The target was protein-L-isoaspartate O-methyltransferase.

Target sequence: MAWRSSGTSNESLITNLSRNGLIRSERVKEAMMKVDRAHYAPSHRDAYEDSPQPIGHHATISAPHMHASACESLLPHLHPGARVLDIGSGSGYLTAVFANLVGPSGTVVGIDHIQPLVDLAAQNMAKSEAGRAMLDSGQVEFVKGDGRKGWAEAAPYDAIHVGAAAAEHHEELSEQLKAPGRMFVPVEEGNVQHIYVVDKKEDGSIEKEKLYGVRYVPLTDAPSA

Starting minibinder: SDYDDFFVINVFDYDARDAEDLIRTILKEIERARRRGKVVKDEAVRKIKAIIREVVDEARKLGDPEAYEVFLIFNKKGNVIRITVVIYN

Predicted complex (target, then binder):
Amino acid sequence: MAWRSSGTSNESLITNLSRNGLIRSERVKEAMMKVDRAHYAPSHRDAYEDSPQPIGHHATISAPHMHASACESLLPHLHPGARVLDIGSGSGYLTAVFANLVGPSGTVVGIDHIQPLVDLAAQNMAKSEAGRAMLDSGQVEFVKGDGRKGWAEAAPYDAIHVGAAAAEHHEELSEQLKAPGRMFVPVEEGNVQHIYVVDKKEDGSIEKEKLYGVRYVPLTDAPSA
Amino acid sequence: SDYDDFFVINVFDYDARDAEDLIRTILKEIERARRRGKVVKDEAVRKIKAIIREVVDEARKLGDPEAYEVFLIFNKKGNVIRITVVIYN
């Protein structure tokens, strides 16, 4: 394992991720090269660290290698022209990467239930000319909503990414998947969340594959203001 | 903004056989951070240990983990504000 793929620039970060085998696909490498992590990270000083960073409202921007893992898992359904739903869009980083993967003929909806995060994602994307163009054209839309219900307005989707744990309700999300389509979703099981890839086949049948477990522990003794 | 100064400790362990192995690796990283001037409170260390034991012991009952990854986010006062454990089977 490449313990850390941290870089001093977006280019070196993505190159290290690729060299270390954490980015396996040229398409994912190219898409992540086009999205400057410093536009989405809370601190420019640490922007190119291969680690998560808090972005406020008990949310984080995930580590770059976790973003790469999600992209690689969904890649068979992130073809040019694809329609994508990104639930728990947070900083907007992964939404931007998906938009680069599916290109100008595709669409990506980023949804978050916290209005300040919806605003932050749009502000972050608008820091680049390419990102502003995606917002202006409607290629990317950030919306406020209950991600557990998906976003029926733009359904069905080729790919759905769920960045926040879904305790029990992913049937509605599966109904919003195209056939074929794929969903990347954490599911609470005991004291651990397991990341699943959920495939809807051409005949509409559902298959699930468990990838790995994650335990998220937000702590109540977070610093007072 | 709503997010103040913080630091993150990342640990990836291919060789941890049980929770105590993973904790040992985590403690080495915490000690390294302390030597570089980061504040980590003893209370945060105790909480991290307890959570790692709980998570790893359960994971071993349910499967046969091959590797673990741990993200620890601290505020500048040395409190741990988020613990994430990734379990690879």
């Amino acid at each position: 394992m490449a313990w850390r793929s941290s870089g001093t620039s977006n280019e070196s970060l993505i190159t290290n991720l690729s060299r270390n085998g954490l980015i396996r696909s040229e398409r994912v490498k190219e898409a992540m090269m086009k999205v400057d992590r410093a536009h989405y990270a809370p601190s420019h000083r640490d922007a190119y660290e291969d680690s998560p960073q808090p972005i406020g409202h008990h949310a984080t921007i995930s580590a770059p290698h976790m973003h790469a893992s999600a992209c690689e898992s969904l890649l068979p359904h992130l073809h040019p022209g694809a329609r994508v739903l990104d639930i728990g869009s947070g900083s907007g980083y992964l939404t931007a990467v998906f938009a680069n993967l599916v290109g100008p003929s595709g669409t990506v909806v980023g949804i978050d239930h916290i209005q300040p995060l919806v605003d932050l994602a749009a502000q972050n994307m608008a820091k680049s000319e390419a990102g502003r163009a995606m917002l202006d054209s409607g290629q990317v839309e950030f919306v406020k909503g209950d991600g557990r219900k998906g976003w029926a307005e733009a359904a069905p989707y080729d790919a759905i990414h769920v960045g926040a744990a879904a305790a029990e309700h992913h049937e509605e999300l599966s109904e919003q998947l195209k056939a074929p389509g794929r969903m990347f979703v954490p599911v609470e099981e005991g004291n651990v969340q397991h990341i699943y890839v959920v495939d809807k086949k051409e005949d509409g049948s559902i298959e699930k594959e468990k990838l790995y477990g994650v335990r998220y522990v937000p702590l109540t003794d977070a610093p007072s203001a | 903004s709503d997010y103040d100064d913080f630091f993150v400790i990342n640990v990836f362990d291919y060789d941890a056989r049980d929770a105590e192995d993973l904790i040992r690796t985590i403690l080495k990283e915490i000690e390294r951070a302390r030597r570089r001037g980061k504040v980590v409170k003893d209370e945060a260390v105790r909480k991290i240990k307890a959570i790692i034991r709980e998570v790893v012991d359960e994971a071993r009952k349910l499967g046969d983990p091959e590797a673990y990854e741990v993200f620890l986010i601290f505020n500048k006062k040395g409190n741990v504000i988020r613990i994430t454990v990734v379990i690879y089977n």

All structures and outcomes described here were computed, and none was measured in an experiment.

The first design put Y3F into a loop near the binder's N-terminus, and predicted binding was unchanged from its parent, the starting minibinder. Tyr3 had rested against the target's Pro54 and Gly56, whereas Phe3 only grazed Pro54 and His58. The looser contact seemed to cost little, and the parent was kept.

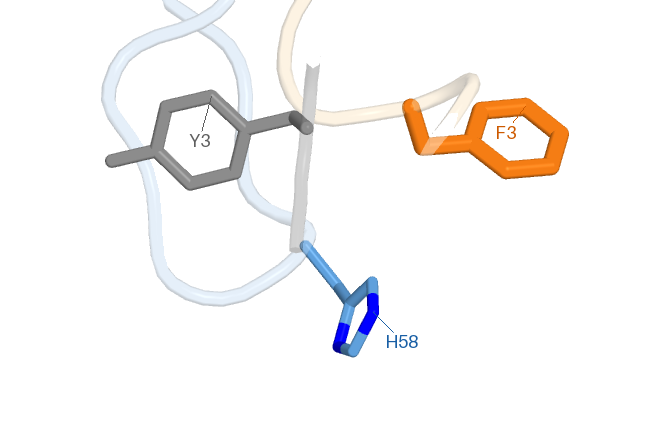
Y3F near target His58, with the old binder laid onto the new pose, the old side chain in gray, the new one in orange and the target in blue. These views use one predicted model apiece and draw its polar contacts as dashes; the text goes by what most predictions agree on, which may be fewer bonds.

R17K, in another binder loop, made no appreciable difference to predicted binding. Neither arginine nor lysine had a lasting contact with the target, and the exchange preserved the positive charge.

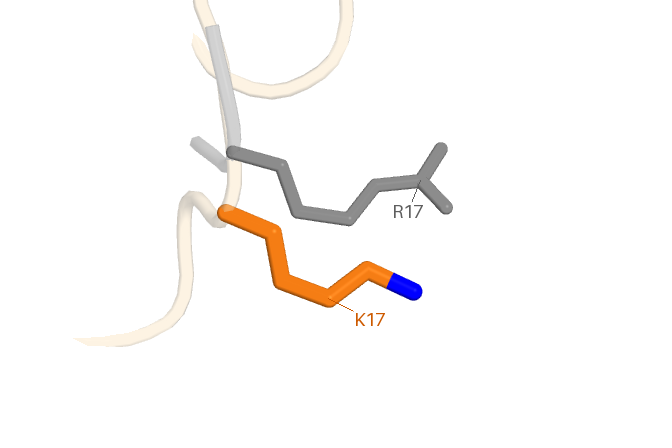
R17K, with no target residue close enough to be drawn.

In the binder's third strand, V86F was predicted to weaken binding. Val86 had fitted against the target's Tyr212 and Val214, but with Phe86 the binder could not be placed reliably. The ring may have been too large for that space.

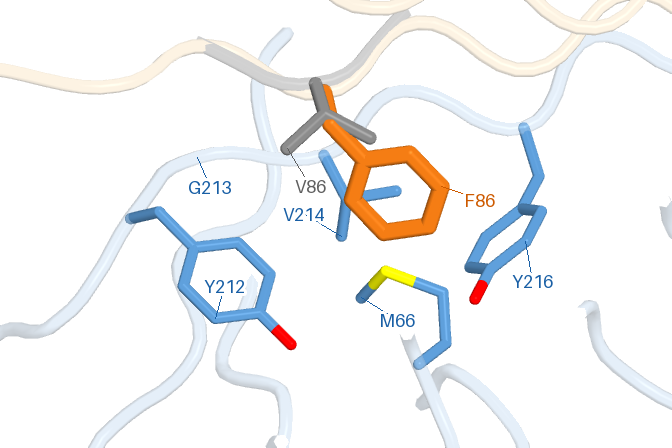
V86F among target Met66, Tyr212, Val214 and Tyr216.

Predicted binding was reduced by K47M, in the binder's second helix. Lys47 had lain against target Leu219. Methionine could in principle suit a leucine neighbor, but this design gave no dependable arrangement of the complex, so the loss went unexplained.

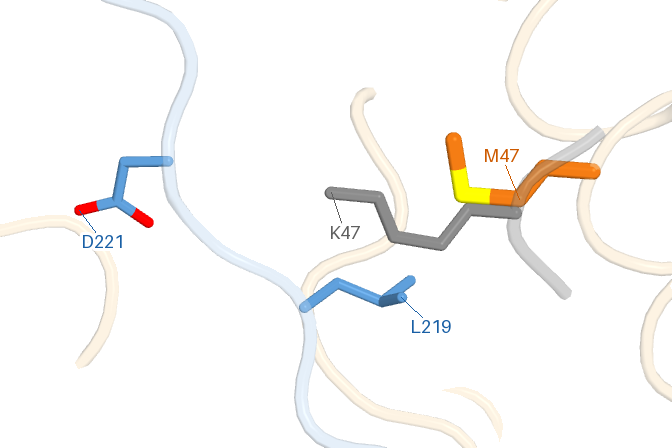
K47M near target Leu219 and Asp221.

T84I, in the binder's third strand, was predicted to strengthen binding, and this design became the parent. Both side chains touched target Tyr216, but isoleucine replaced a hydroxyl with more hydrocarbon, probably a better match for the aromatic ring, while keeping the branched shape that favors strands. Elsewhere, binder Glu29 gained a salt bridge to target Arg4, although binder Arg36 also approached that like charge and some packing on target Pro42 and Pro54 was lost.

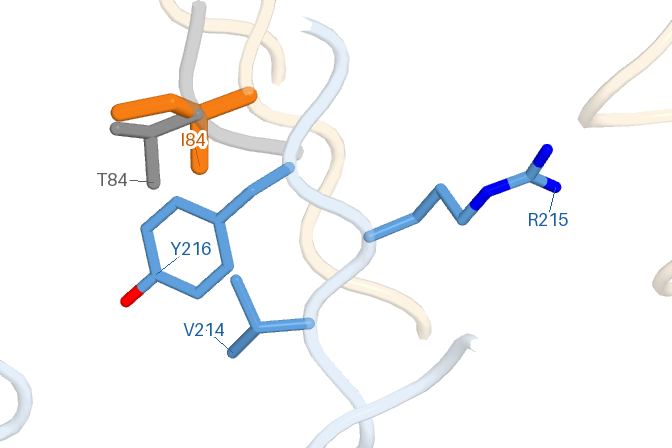
T84I beside target Val214, Arg215 and Tyr216.

With V8L in the binder's first strand, predicted binding was weaker. Val8 had sat against target Pro52, while the longer leucine only brushed Ser51 and Pro52. The binder shifted and lost its salt bridge to target Arg4, which suggested that leucine did not fit where valine had.

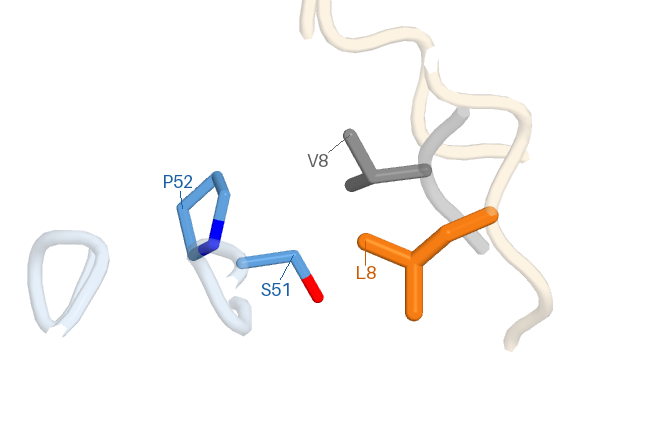
V8L next to target Ser51 and Pro52.

The third-strand substitution I83L left predicted binding unchanged. The binder moved, and Leu83 gave up the contact that isoleucine had made with target Leu219. The main-chain hydrogen bond to target Val217 survived, which may explain why the exchange was tolerated.

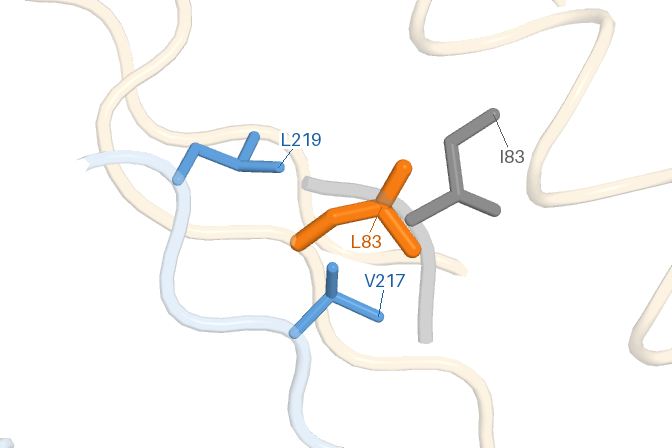
I83L with target Val217 and Leu219.

F6Y, in the binder's first strand, was expected neither to help nor to hurt. Tyrosine kept the ring's contacts with target Gln53 and Pro54 and added a hydrogen bond to Gln53. Any benefit may have been offset as the binder shifted and its salt bridge to target Arg4 broke.

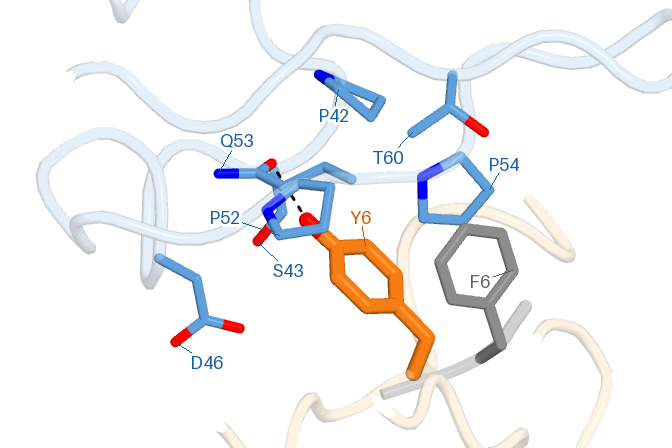
F6Y near target Pro42, Ser43, Gln53 and Pro54.

A design combining E58L in the second helix with Y88L in the third strand had weaker predicted binding. Binder Glu58 had formed a salt bridge with target Arg215, which Leu58 traded for contact with target Asn191 and Val192. Binder Tyr88 had leaned on target Tyr212, while Leu88 found no steady partner. Either loss, or the accompanying shift of the binder, could have been responsible.

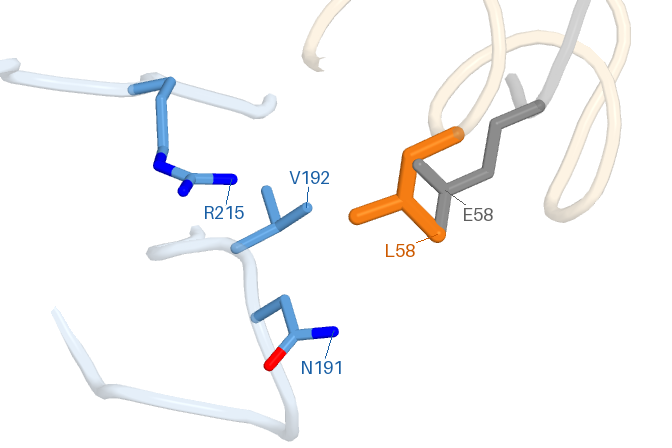
E58L near target Asn191, Val192 and Arg215.

Predicted binding stayed about level with F12W, in the first strand. Binder Phe12 had touched target Trp3, and the bulkier tryptophan kept no stable contact as the binder repositioned. That aromatic pairing appeared dispensable in this parent.

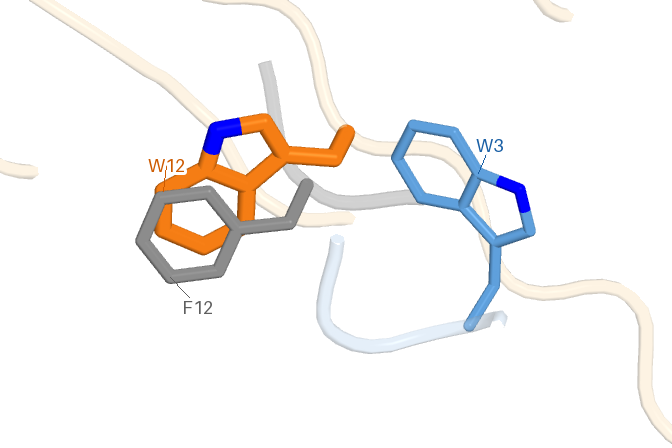
F12W beside target Trp3.

I51V shortened a side chain in the binder's second helix, and predicted binding was unchanged. Ile51 had reached target Val217 and Leu219, whereas valine reached only Val217. The smaller hydrophobic residue seemed adequate but offered no advantage.

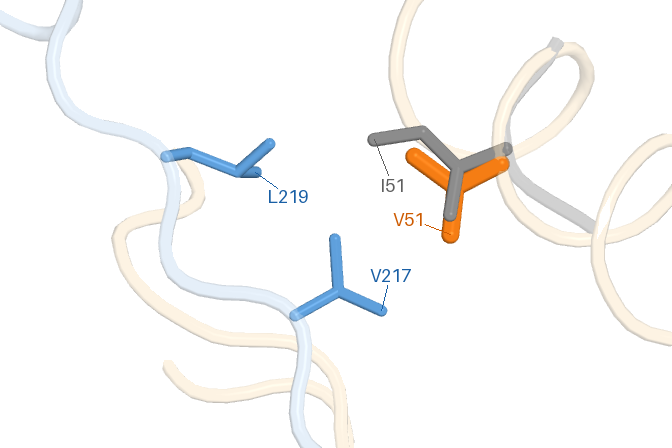
I51V with target Val217 and Leu219.

Together, D2P in the N-terminal loop and N10P in the first strand were predicted to strengthen binding greatly, and both joined T84I in the parent. Binder position 2 had no steady target contact before or after, and Pro10 lost the hydrogen bond that Asn10 had made to the backbone of target Asp50. The binder settled differently, bringing its Phe6, Phe12 and Phe71 against target Pro42, Ala2 and Ser51, respectively, while its Val8 left target Pro52. Proline restricts the backbone and may have favored this arrangement, but the contacts did not clearly explain so large a gain, and neither substitution was tried alone.

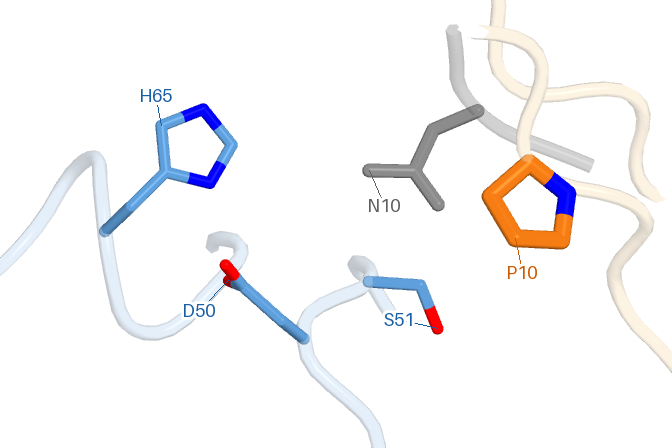
N10P near target Asp50, Ser51 and His65.

Pairing F6T in the first strand with V85Q in the third made predicted binding much weaker. Binder Phe6 had spanned target Pro42, Ser43, Gln53 and Pro54, of which the small threonine retained only Pro54. Gln85 preserved valine's main-chain hydrogen bond to target Arg215, although binder Glu54 lost its salt bridge to that residue. Removing the aromatic ring was a plausible cause, but its effect could not be separated from that of the glutamine.

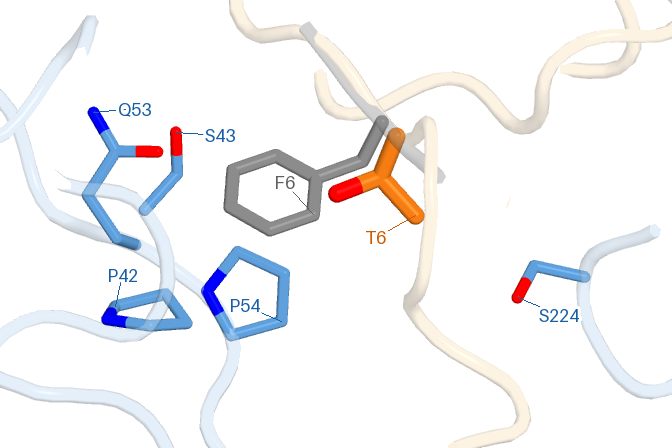
F6T near target Pro42, Ser43, Gln53 and Pro54.

Predicted binding was improved by R82M, in the binder's third strand, and the substitution was carried forward. Arg82 had hydrogen-bonded to target Thr60, whereas methionine nestled against target His58, Thr60 and Pro218. A flexible, uncharged side chain probably suited this patch better, even though the salt bridge from binder Glu54 to target Arg215 disappeared.

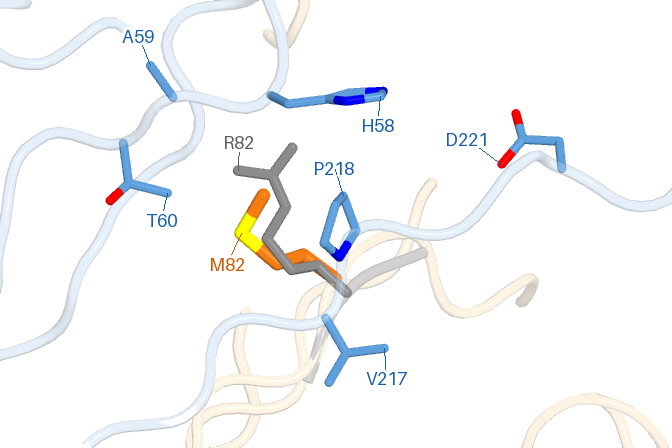
R82M among target His58, Thr60 and Pro218.

Back in the N-terminal loop, Y3N had no clear effect on predicted binding. Binder Tyr3 had covered target Pro54, Ile55 and Gly56, and asparagine touched target Pro42 instead. As with Y3F, the particular contacts of this position seemed to matter little.

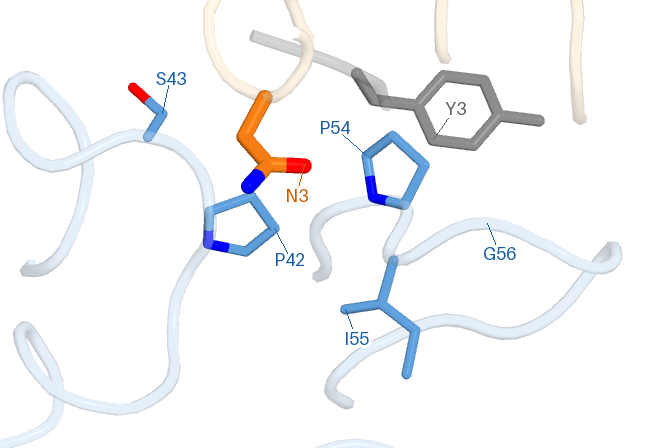
Y3N near target Pro42, Pro54, Ile55 and Gly56.

The loop substitution K41V left predicted binding about where it was. Neither lysine nor valine engaged the target consistently, in keeping with a binder position outside the interface.

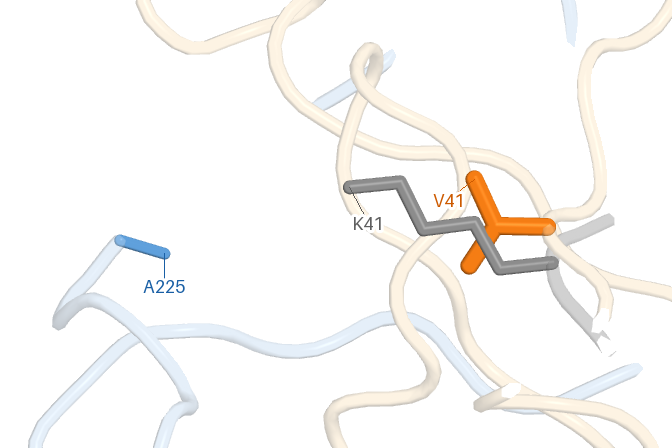
K41V with target Ala225.

V55E, in the binder's second helix, was expected to hurt binding. Val55 had rested against target Arg215, and glutamate kept that contact while adding a salt bridge. The contacts alone did not account for the decline, though the cost of stripping water from a carboxylate, or repulsion from binder Glu54 and Glu58, may have outweighed the new pairing.

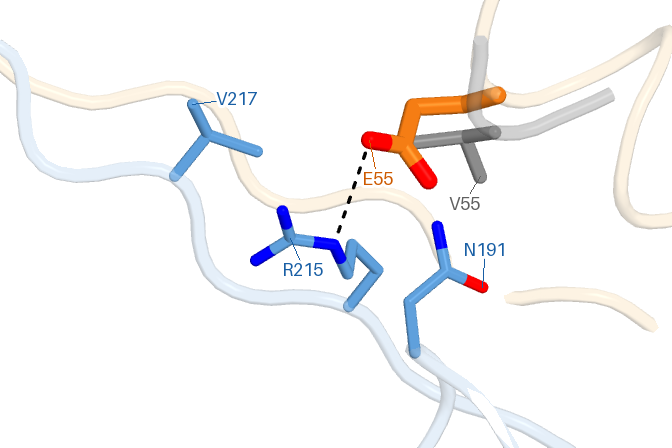
V55E near target Asn191, Arg215 and Val217.

The best design overall carried D2P, N10P, R82M and T84I, and its predicted binding was far stronger than that of the starting minibinder, with a confidently modelled interface.

Final sequence: SPYDDFFVIPVFDYDARDAEDLIRTILKEIERARRRGKVVKDEAVRKIKAIIREVVDEARKLGDPEAYEVFLIFNKKGNVIMIIVVIYN

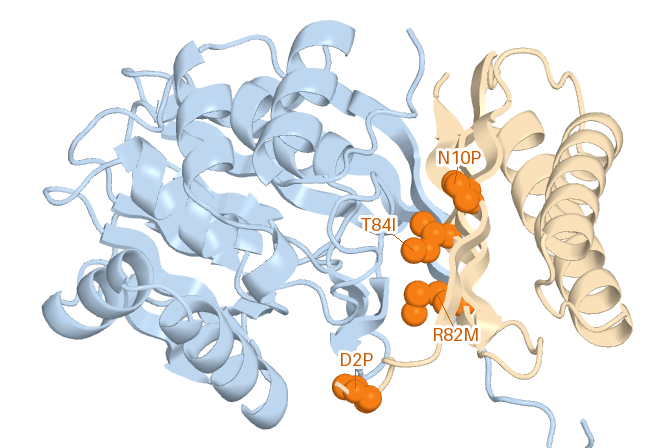
The whole final complex, with the target in pale blue, the binder in pale orange and the side chains changed by D2P, N10P, R82M and T84I as orange spheres.

Against this target, the predictions favored a binder strand paired along the target's backbone, with binder Ile81, Ile83, Val85 and Ile87 hydrogen-bonded to target Leu219, Val217, Arg215 and Gly213, respectively. The positions between them did best with nonpolar side chains of suitable size: methionine at 82 against target His58, Thr60 and Pro218, isoleucine at 84 against Pro52 and Tyr216, and a compact valine at 86 against Met66 and Tyr212. Binder Phe6, Phe71 and Ile73 supplied hydrophobic cover for the target stretch from Ser51 to Pro54, while binder Ile51 and Val55 lay over target Arg215, Val217 and Leu219. Prolines at binder positions 2 and 10 were favored as a pair, and loop positions 3, 17 and 41 tolerated the substitutions tried.

The predictions disfavored extra bulk at binder positions 8 and 86, methionine in place of Lys47 and glutamate at 55, as well as the combinations E58L with Y88L and F6T with V85Q. An added hydrogen bond or salt bridge was not in itself enough to improve predicted binding.